The surface this binder covers lies at one end of a small, barrel-shaped protein: a greasy, positively charged stretch of helix, with a strand turn and two loops beside it. The target is an intestinal-like fatty acid-binding protein from Arvicolinae (voles and their relatives), one of a family that carries lipids inside cells. The binder is a 93-residue minibinder whose two long helices lie across that patch.

Everything below is computed, not measured: the structures are models, and each change in binding reflects how a structure prediction model rates that variant's interface.

Target: MAFDGSWKVNRNENYETFMEKMGINVVKRKLAMHDNLKLTIRQEGNKFIIKESCRFRNIDVVFELGVNFDYTLADGTELKGTWSLEGNKLTAKFTRVDNGKELIDICEVSGDELIQTYIYEGVEAKRFFKRE

Starting binder: GREEMLRELRYYFRRHPYVMQDGFDQKRYLKIRIKELKEEIREVEEDGGDEEKERRLKRKLELFKVLLKMAKRDIVAERRRYRFMSRLYRALQ

Backbone model:
Amino acid sequence: MAFDGSWKVNRNENYETFMEKMGINVVKRKLAMHDNLKLTIRQEGNKFIIKESCRFRNIDVVFELGVNFDYTLADGTELKGTWSLEGNKLTAKFTRVDNGKELIDICEVSGDELIQTYIYEGVEAKRFFKRE
Amino acid sequence: GREEMLRELRYYFRRHPYVMQDGFDQKRYLKIRIKELKEEIREVEEDGGDEEKERRLKRKLELFKVLLKMAKRDIVAERRRYRFMSRLYRALQ
């Protein structure tokens, strides 16, 4: 499966600005810019198992395509949405429970590169990962 | 109105434990990283000859010291906010 494997963040575009727009505090934003994030992804049919790890924590995310997905961020922000897959492009459209605004999360694989795109309130950010 | 404010307060109280835990995690990580950076700087100083790396590490250490001060202040501020919001909630009952 195209997403399967381990991926290490290589660089970011506009990521701190996106986090600021999301209301993430300055300490967390600065820490995240140095997080050395690794994604370990396994796809089993319509089910995705994603292990997110960095120096100080590990988070397991599990979802099924087309099935309602409720997620709470570390700061307590509640998201509701559904993941879909088209080709090698995995897309979620989340609604923030607190304000009703949309967060779009796109994860796209092309060979040994995985690009994660976030779109929120007119701000577009990207995180670029390389396959390990 | 009153009902909208009460709704916002109930959401605040639901999030508060997450905000506190997140703050404690940031503080813990920064303390660990500061210790690691101090040791790395000592090793570079002992080896000598890489002045650019030493300067870069010292700048990062100073940044993380500032971030630790801010994380500590954020925890105190959130505790104060909780007490204020609790008083406001009781007043609106």
């Amino acid at each position: 499966m195209a997403f399967d494997g381990s991926w290490k963040v290589n660089r970011n575009e506009n990521y701190e600005t996106f986090m600021e727009k999301m209301g993430i505090n300055v300490v967390k934003r600065k820490l995240a810019m140095h997080d050395n994030l690794k994604l370990t992804i396994r796809q089993e049919g319509n089910k995705f198992i994603i292990k997110e790890s960095c120096r100080f924590r590990n988070i397991d995310v599990v979802f099924e395509l087309g099935v309602n997905f409720d997620y709470t961020l570390a700061d307590g922000t509640e998201l509701k949405g559904t993941w879909s897959l088209e080709g090698n492009k995995l897309t979620a459209k989340f609604t923030r429970v607190d304000n009703g605004k949309e967060l779009i999360d796109i994860c796209e694989v092309s060979g040994d590169e995985l690009i994660q795109t976030y779109i929120y309130e007119g701000v577009e950010a990207k995180r670029f990962f390389k396959r390990e | 109105g009153r009902e909208e404010m009460l709704r916002e307060l109930r959401y605040y109280f639901r999030r508060h434990p997450y905000v506190m835990q997140d703050g404690f995690d940031q503080k813990r990580y920064l303390k660990i990283r500061i210790k690691e950076l101090k040791e790395e700087i000592r090793e570079v100083e002992e080896d000598g000859g890489d002045e650019e790396k030493e300067r870069r590490l010292k700048r990062k250490l100073e940044l993380f010291k500032v971030l630790l001060k801010m994380a500590k202040r954020d925890i105190v501020a959130e505790r104060r906010r909780y007490r204020f919001m609790s008083r406001l909630y009781r007043a609106l009952q």

In the starting model, the binder's helix 1 does most of the work. Y11, R14, R15 and Y18 meet the target's strand turn around G76 and E78, D22 and Q26 meet its helix around K28, and Y29 and E36 meet its loop at R55 and F56. Helix 2 adds L67 and M70 against the target's V26, V27 and K30.

Each mutant is compared with the parent, the best design so far. If a mutant is predicted to improve on it, all of its mutations carry forward; if not, the parent stays as it is.

## Mutant 1: the middle of helix 1

Does the V19A + Q26N + L30M + R33Q variant show enhanced predicted affinity over the parent? In the parent, Q26 lies along the target's V27, K28 and L31, and L30 covers L31. V19 and R33 only graze the target's D75 and R55.

Result: No, predicted affinity is diminished, by a plain margin. N26 keeps its neighbors and adds a hydrogen bond to K28, M30 reaches V27 as well as L31, and Q33 now bonds to R55 and touches F56. However, the binder's R15 loses its salt bridge with the target's D75. That lost charge pair may outweigh the gains, though four mutations came together.

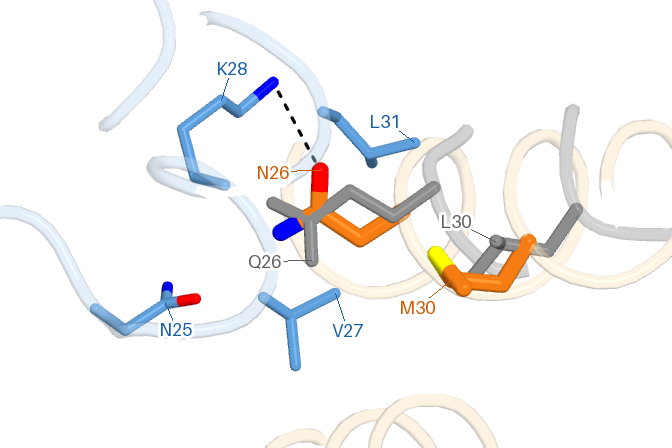
Close-up of Q26N and L30M, with the old side chains gray, the new ones orange, and the target's N25, V27, K28 and L31 blue. Throughout, dashed lines are the polar contacts of just the one model drawn; the text counts only contacts that most of the models share.

## Mutant 2: one on helix 1, two on helix 2

I only have budget for variants predicted to improve binding. Does Q26Y + K60N + M70G qualify? Q26 rests on V27, K28 and L31 of the target, M70 covers its V26, and K60 comes just within reach of its H34.

Result: It doesn't; predicted binding goes down sharply. The model no longer settles on a clear placement, so the new contacts can't be read. Glycine has no side chain to cover V26, which probably hurts, but the mutations aren't separated.

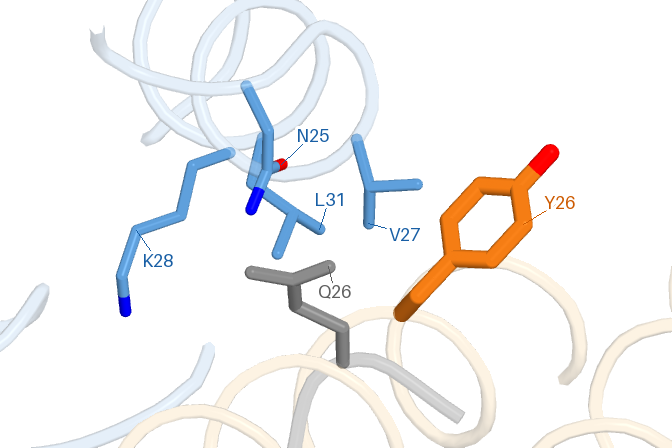
Close-up of Q26Y, with the target's N25, V27, K28 and L31.

## Mutant 3: mostly outside the interface

Is E45K + K60L + R79K + S86T something I'd regret ordering, going by predicted binding? Only K60 is near the target, at the edge of H34. The other three have no steady contact with it.

Result: Not really; predicted binding is about unchanged. L60 now rests against the target's H34, while positions 45, 79 and 86 still touch nothing. One extra contact at the rim seems to count for little here.

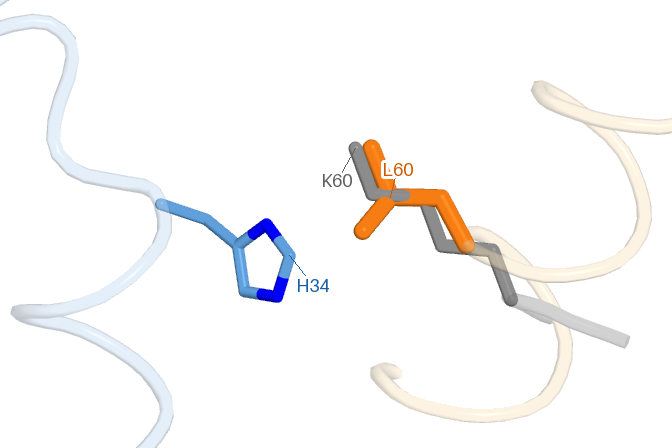
Close-up of K60L beside the target's H34.

## Mutant 4: four contact positions

Does the D22E + Q26G + K60Y + M70F variant show enhanced predicted affinity over the parent? D22 forms a salt bridge with the target's K28 and touches A74. Q26 lies on V27, K28 and L31, M70 sits on V26, and K60 is close to H34.

Result: No, predicted affinity is much diminished, and the modelled complex loses its definite arrangement. E22 keeps the negative charge, so charge alone doesn't account for the drop. The contacts don't show which mutation is to blame.

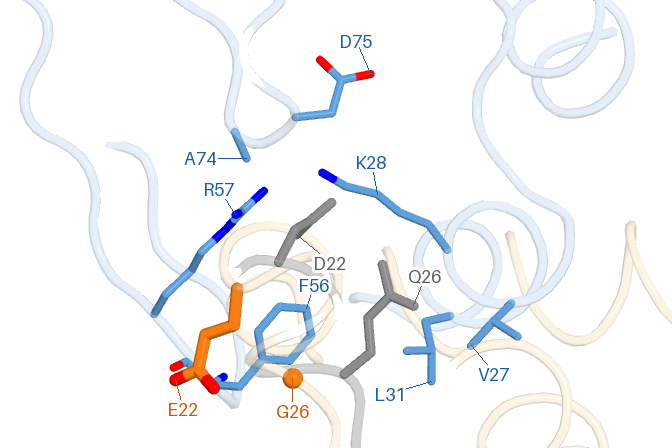
Close-up of D22E and Q26G, with the variant laid onto the earlier design's pose and the target's V27, K28, L31, F56, R57, A74 and D75 drawn.

## Mutant 5: the far half of the helix 1 contact

I only have budget for variants predicted to improve binding. Does Q26K + Y29F + R33M + E36N qualify? Y29 spans the target's L31, R55 and F56, E36 pairs with R55, Q26 covers V27, K28 and L31, and R33 skims R55.

Result: It doesn't; predicted binding falls a long way, with no trustworthy placement left to inspect. N36 is neutral, so it can't replace the charge pair with R55, a likely part of the loss.

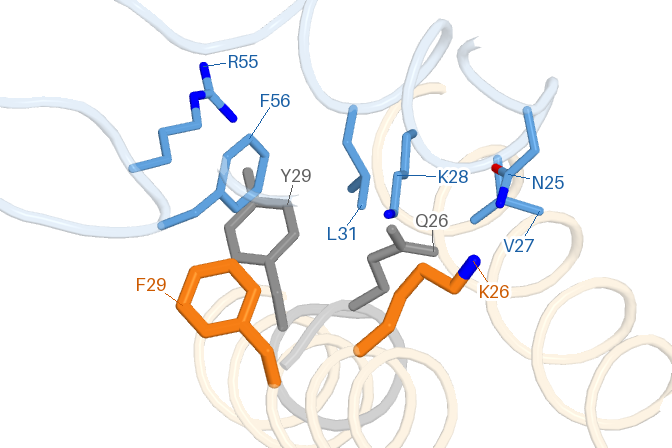
Close-up of Y29F and Q26K, with the target's N25, V27, K28, L31, R55 and F56.

## Mutant 6: two tyrosines, an arginine and an aspartate

Is R15G + Y18N + Y29I + D74W something I'd regret ordering, going by predicted binding? R15 holds the target's D75 through a salt bridge and a hydrogen bond to its backbone, and also touches G76. Y18 covers T72, D75 and G76, Y29 covers L31, R55 and F56, and the binder's D74 brushes N25 and V27.

Result: Probably; predicted binding gets far worse. G15, N18 and W74 have no steady target contact, and I29 keeps only F56. The binder's R14 also loses its salt bridge with E78. I32, R33 and K60 pick up small contacts, but these probably can't replace the lost charge and aromatic surface.

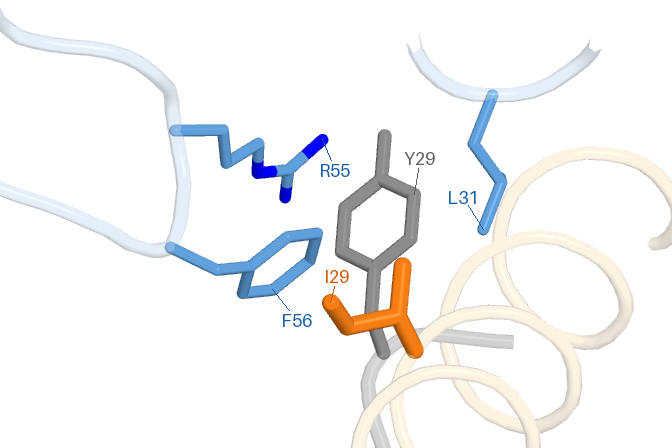
Close-up of Y29I, with the target's L31, R55 and F56.

## Mutant 7: one charged and two greasy positions

Does the R14K + L30A + L67S variant show enhanced predicted affinity over the parent? R14 forms a salt bridge with the target's E78, L30 covers L31, and L67 covers V27 and K30.

Result: No, predicted affinity is strongly diminished, and the model is unsure where the binder sits. K14 keeps its positive charge, so the more likely problem is the greasy surface lost at 30 and 67.

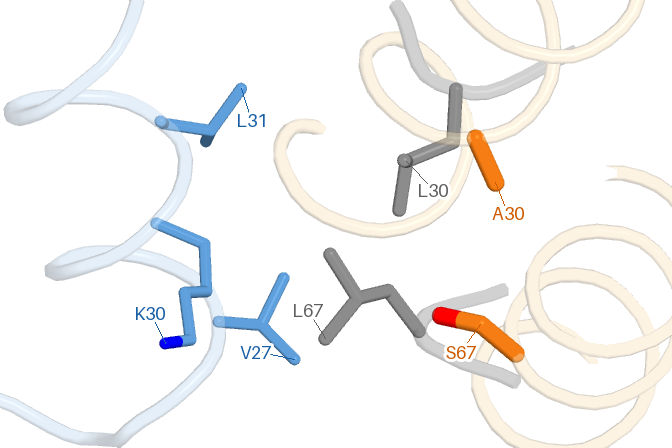
Close-up of L67S and L30A, with the target's V27, K30 and L31.

## Mutant 8: lysines and methionines

I only have budget for variants predicted to improve binding. Does Q26K + R33K + L67M + D74M qualify? Q26 sits on V27, K28 and L31 of the target, L67 on V27 and K30, and R33 and D74 touch it only lightly.

Result: It doesn't; predicted binding goes down by a large margin, again without a dependable pose. K26 brings a positive charge toward the target's own K28, which may repel it. L67M looks mild on paper, but nothing here tests it alone.

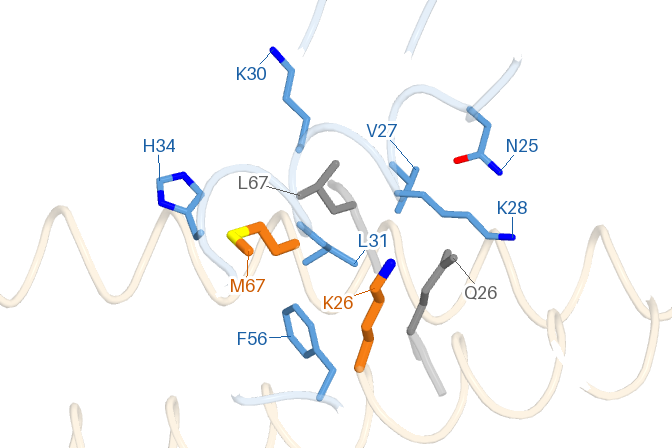
Close-up of Q26K and L67M, with the target's N25, V27, K28, K30, L31, H34 and F56.

## Mutant 9: two acids, a tyrosine and an arginine

Is D22S + Y29L + R33Y + E36K something I'd regret ordering, going by predicted binding? D22 and E36 form salt bridges with the target's K28 and R55. Y29 lies over L31, R55 and F56, and R33 is near R55.

Result: Probably; predicted binding gets worse, though the binder keeps a readable pose. S22 only skims A74, L29 keeps F56 alone, and K36 touches nothing. Y33 does gain L31 and R55. Losing both salt bridges is the likeliest cost.

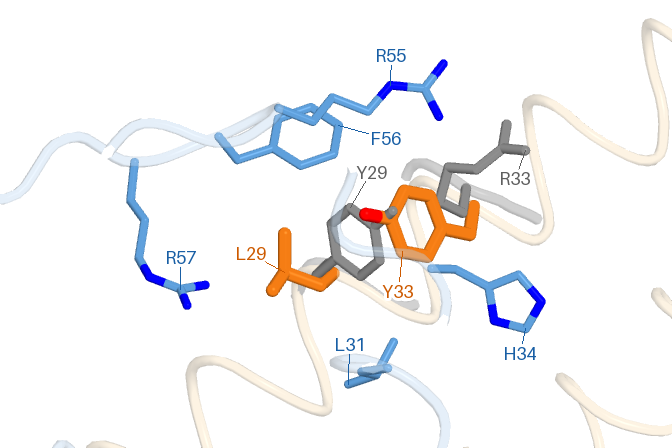
Close-up of Y29L and R33Y, with the target's L31, H34, R55, F56 and R57.

## Mutant 10: three charges and a leucine

Does the R14A + R15K + D22A + L67N variant show enhanced predicted affinity over the parent? R14, R15 and D22 pair with the target's E78, D75 and K28 in turn, and L67 covers V27 and K30.

Result: No, predicted affinity is severely diminished, and no clear interface remains. Alanine carries no charge, so the pairs with E78 and K28 lose their binder half, which probably matters.

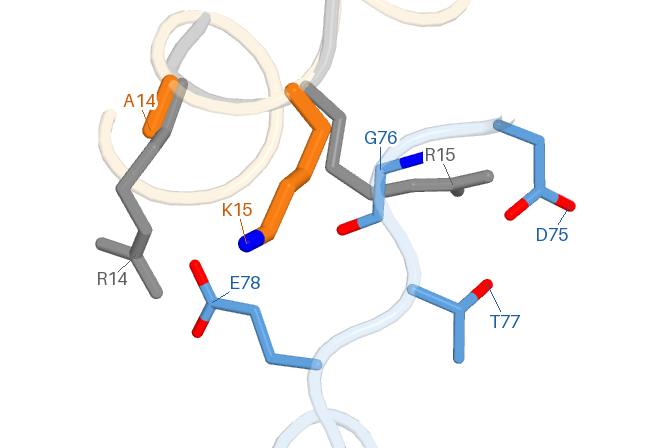
Close-up of R15K and R14A, with the variant laid onto the earlier design's pose and the target's D75, G76, T77 and E78 drawn.

## Mutant 11: small swaps on both helices

I only have budget for variants predicted to improve binding. Does V19I + M70I + D74N qualify? M70 covers the target's V26, V19 sits at the edge of D75, and the binder's D74 at the edge of N25 and V27.

Result: It qualifies; predicted binding goes up by a plain margin, and all three mutations join the parent. I70 now meets both V26 and V27, and the neighboring A71 also reaches V27. I19 and N74 keep the light contacts of their predecessors. Fuller greasy cover over the two valines is a reasonable explanation, though the three weren't tested apart.

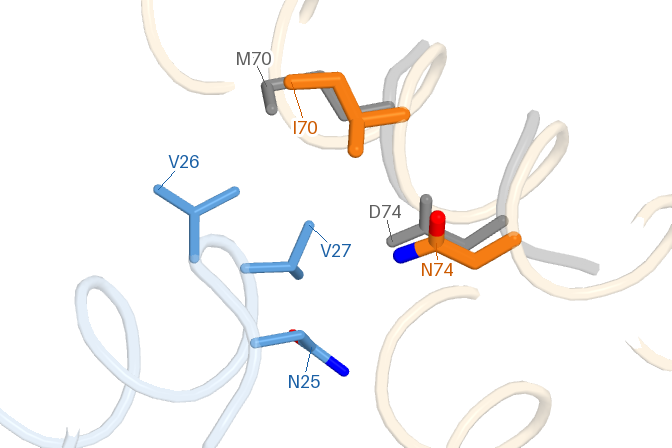
Close-up of M70I and D74N, with the target's N25, V26 and V27.

## Mutant 12: three helix 1 contacts

Is Y11P + D22I + Q26L something I'd regret ordering, going by predicted binding? Y11 bonds to the backbone of the target's E78 and touches D98, D22 pairs with K28, and Q26 rests on V27, K28 and L31.

Result: Probably; predicted binding gets far worse, and the model can't place the binder with confidence. I22 has no charge to offer K28, a likely part of the damage.

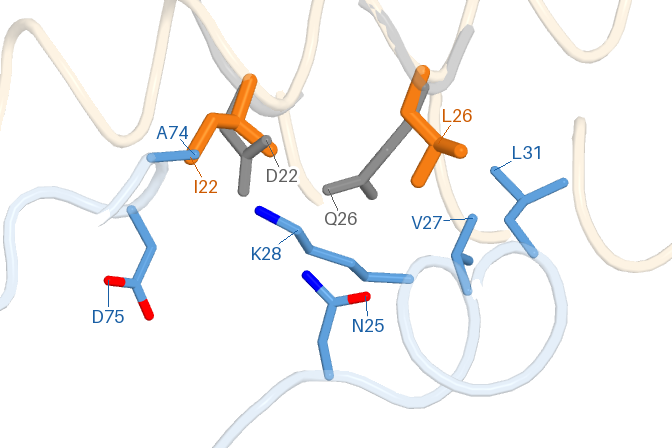
Close-up of D22I and Q26L, with the variant laid onto the earlier design's pose and the target's N25, V27, K28, L31, A74 and D75 drawn.

## Mutant 13: one contact and three bystanders

Does the E8K + Q26S + R55Q + K60L variant show enhanced predicted affinity over the parent? Only Q26 has firm contacts, with the target's V27, K28 and L31. The binder's E8, R55 and K60 have none.

Result: Yes, predicted affinity is enhanced, by a plain margin, and all four mutations carry forward. S26 touches its old neighbors only lightly. L60 settles against H34, and the binder's F64 now reaches L31. That added greasy contact may help, but K60L made the same H34 contact in mutant 3 with no real change, so it can't be the whole story.

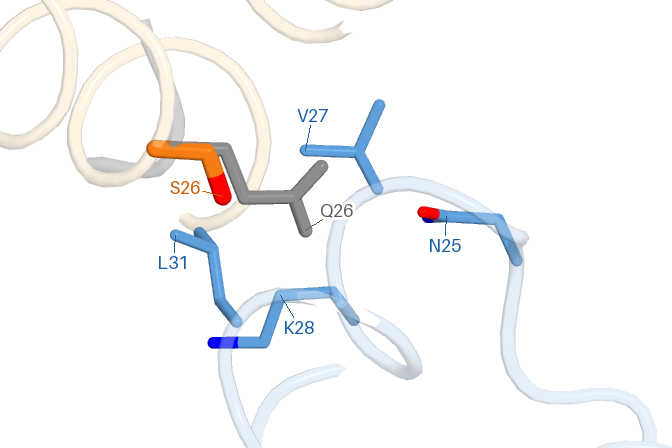
Close-up of Q26S, with the target's N25, V27, K28 and L31.

## Mutant 14: the strand-turn side of helix 1

I only have budget for variants predicted to improve binding. Does Y18Q + I19V + R28E qualify? Y18 covers T72, D75 and G76 of the target, while I19 and R28 brush D75 and F56.

Result: It doesn't; predicted binding goes down, plainly but without collapse. Q18 bonds to the backbone of L73 and still touches G76, but T72 and D75 are uncovered. E28 loses its light contact. Glutamine lacks tyrosine's broad aromatic face, which probably explains part of the drop.

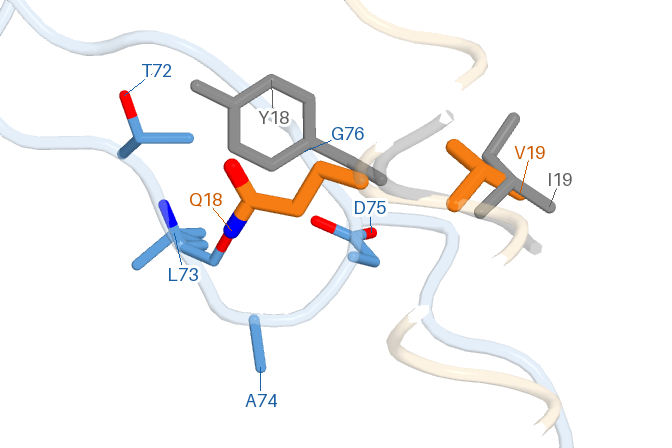
Close-up of Y18Q and I19V, with the target's T72, L73, A74, D75 and G76.

## Mutant 15: bulk near the loop

Is Y29F + I32F + E36W + N74H something I'd regret ordering, going by predicted binding? Y29 spans L31, R55 and F56 of the target, I32 touches F56, E36 pairs with R55, and N74 grazes N25 and V27.

Result: Probably; predicted binding gets much worse, and the contacts become unreadable. W36 is large but neutral, so the charge pair with R55 is likely gone.

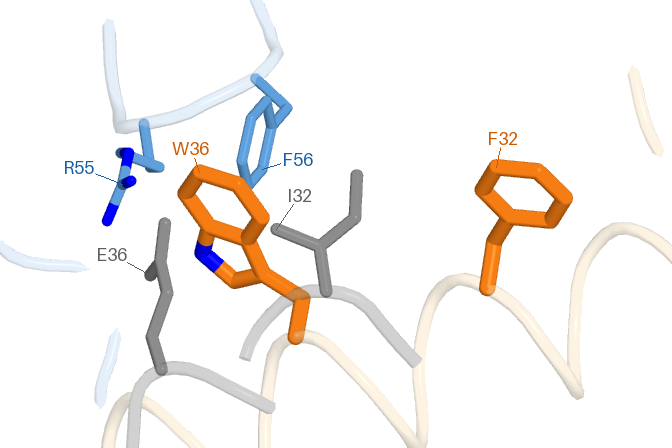
Close-up of E36W and I32F, with the variant laid onto the earlier design's pose and the target's R55 and F56 drawn.

## Mutant 16: four contacts along helix 1

Does the Y11K + Y18I + L30K + E36I variant show enhanced predicted affinity over the parent? Y11 meets E78, V97 and D98 of the target, Y18 meets T72, D75 and G76, L30 covers L31, and E36 pairs with R55.

Result: No, predicted affinity is heavily diminished, with no firm pose. K30 sets a charge against the greasy L31, a poor match and one plausible cause among four.

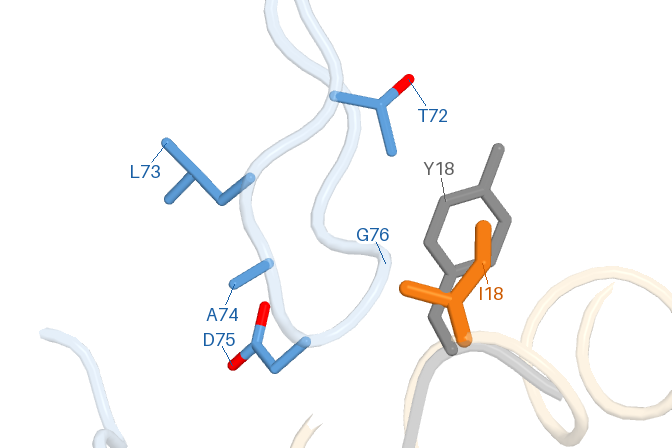
Close-up of Y18I, with the variant laid onto the earlier design's pose and the target's T72, L73, A74, D75 and G76 drawn.

## Mutant 17: two arginines and a leucine

I only have budget for variants predicted to improve binding. Does R14S + R28L + L60H qualify? R14 forms the salt bridge with the target's E78, R28 skims F56, and L60 rests on H34.

Result: It doesn't; predicted binding drops a long way. None of the three new residues keeps a steady target contact. Serine can't supply the charge E78 was paired with, which is probably the main loss.

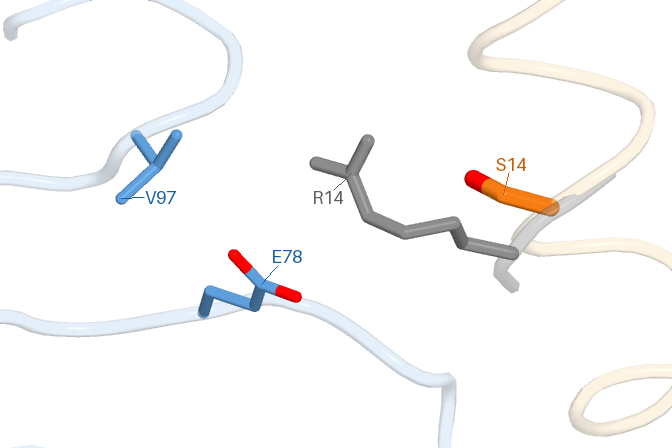
Close-up of R14S, with the target's E78 and V97.

## Mutant 18: an arginine at the turn, and two edges

Is R15S + R28F + N74V something I'd regret ordering, going by predicted binding? R15 holds the target's D75 by salt bridge and backbone hydrogen bond and touches G76. R28 and N74 have only light contacts.

Result: Probably; predicted binding gets far worse. S15, F28 and V74 all lack steady contacts, and the binder's Y11, D22 and I70 lose some of theirs. Serine is short and uncharged, so it likely can't hold D75.

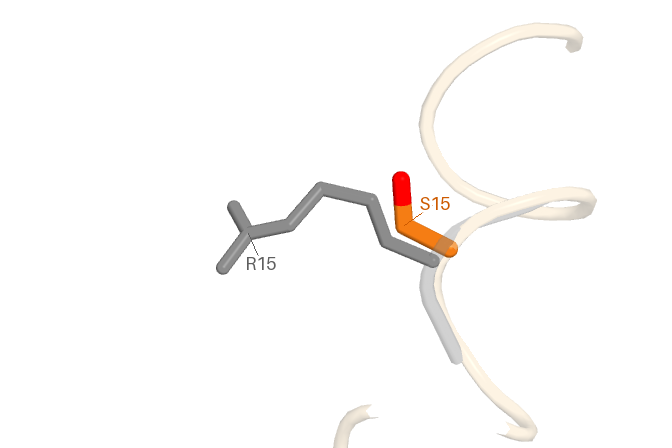
Close-up of R15S, with the old binder laid onto the new pose and no target residue close enough to be drawn.

## The final design

The best design is mutant 13, which also carries the mutations from mutant 11. It differs from the start by E8K, V19I, Q26S, R55Q, K60L, M70I and D74N, and its predicted binding is far better than the starting design's.

Final binder: GREEMLRKLRYYFRRHPYIMQDGFDSKRYLKIRIKELKEEIREVEEDGGDEEKEQRLKRLLELFKVLLKIAKRNIVAERRRYRFMSRLYRALQ

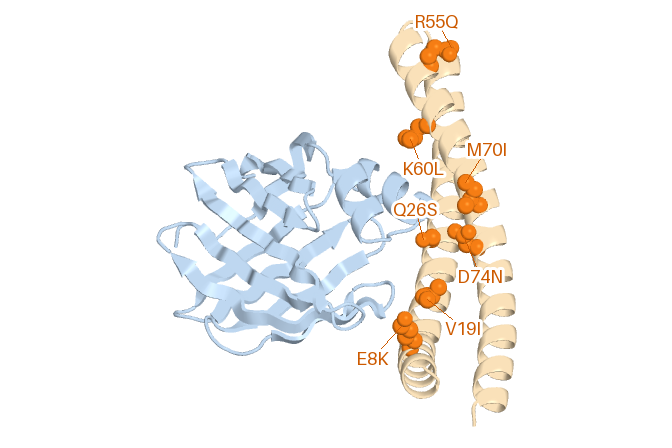
The whole final complex, with the target pale blue, the binder pale orange, and the side chains that differ from the start shown as orange spheres.

## What this target wants from a binder

The predictions favor matched charges along helix 1. R14 and R15 face the target's acidic E78 and D75, while D22 and E36 face its basic K28 and R55. Every mutant that changed one of these four was predicted to bind worse, even when R14K, R15K or D22E kept the charge. Other mutations always came along, so the cost of each alone is unknown.

They also favor tyrosine at 11, 18 and 29, where it covers the strand turn and the loop at F56. No replacement tried there was predicted to help, whether greasy, polar or, at 29, the closely related phenylalanine.

The greasy patch of V26, V27 and L31 calls for greasy side chains: leucine at 30 and 67, and isoleucine at 70. Glycine and phenylalanine at 70 both appeared in mutants that fell sharply. At 60, leucine is at least tolerated, while asparagine, tyrosine and histidine appeared only in losing mutants.

Position 26 is less settled. Serine is in the best design, but asparagine, glycine, lysine, leucine and tyrosine were all in mutants that lost ground. At 74, asparagine is in the best design, and tryptophan, methionine, histidine and valine were all in mutants that fell sharply.

What to avoid, on these predictions, is removing a charge that has a partner, trading away the tyrosines, or putting polar or charged groups against the valines and L31. The safer places to explore are those where the binder touches the target lightly or not at all, though even there the company a mutation keeps seems to matter.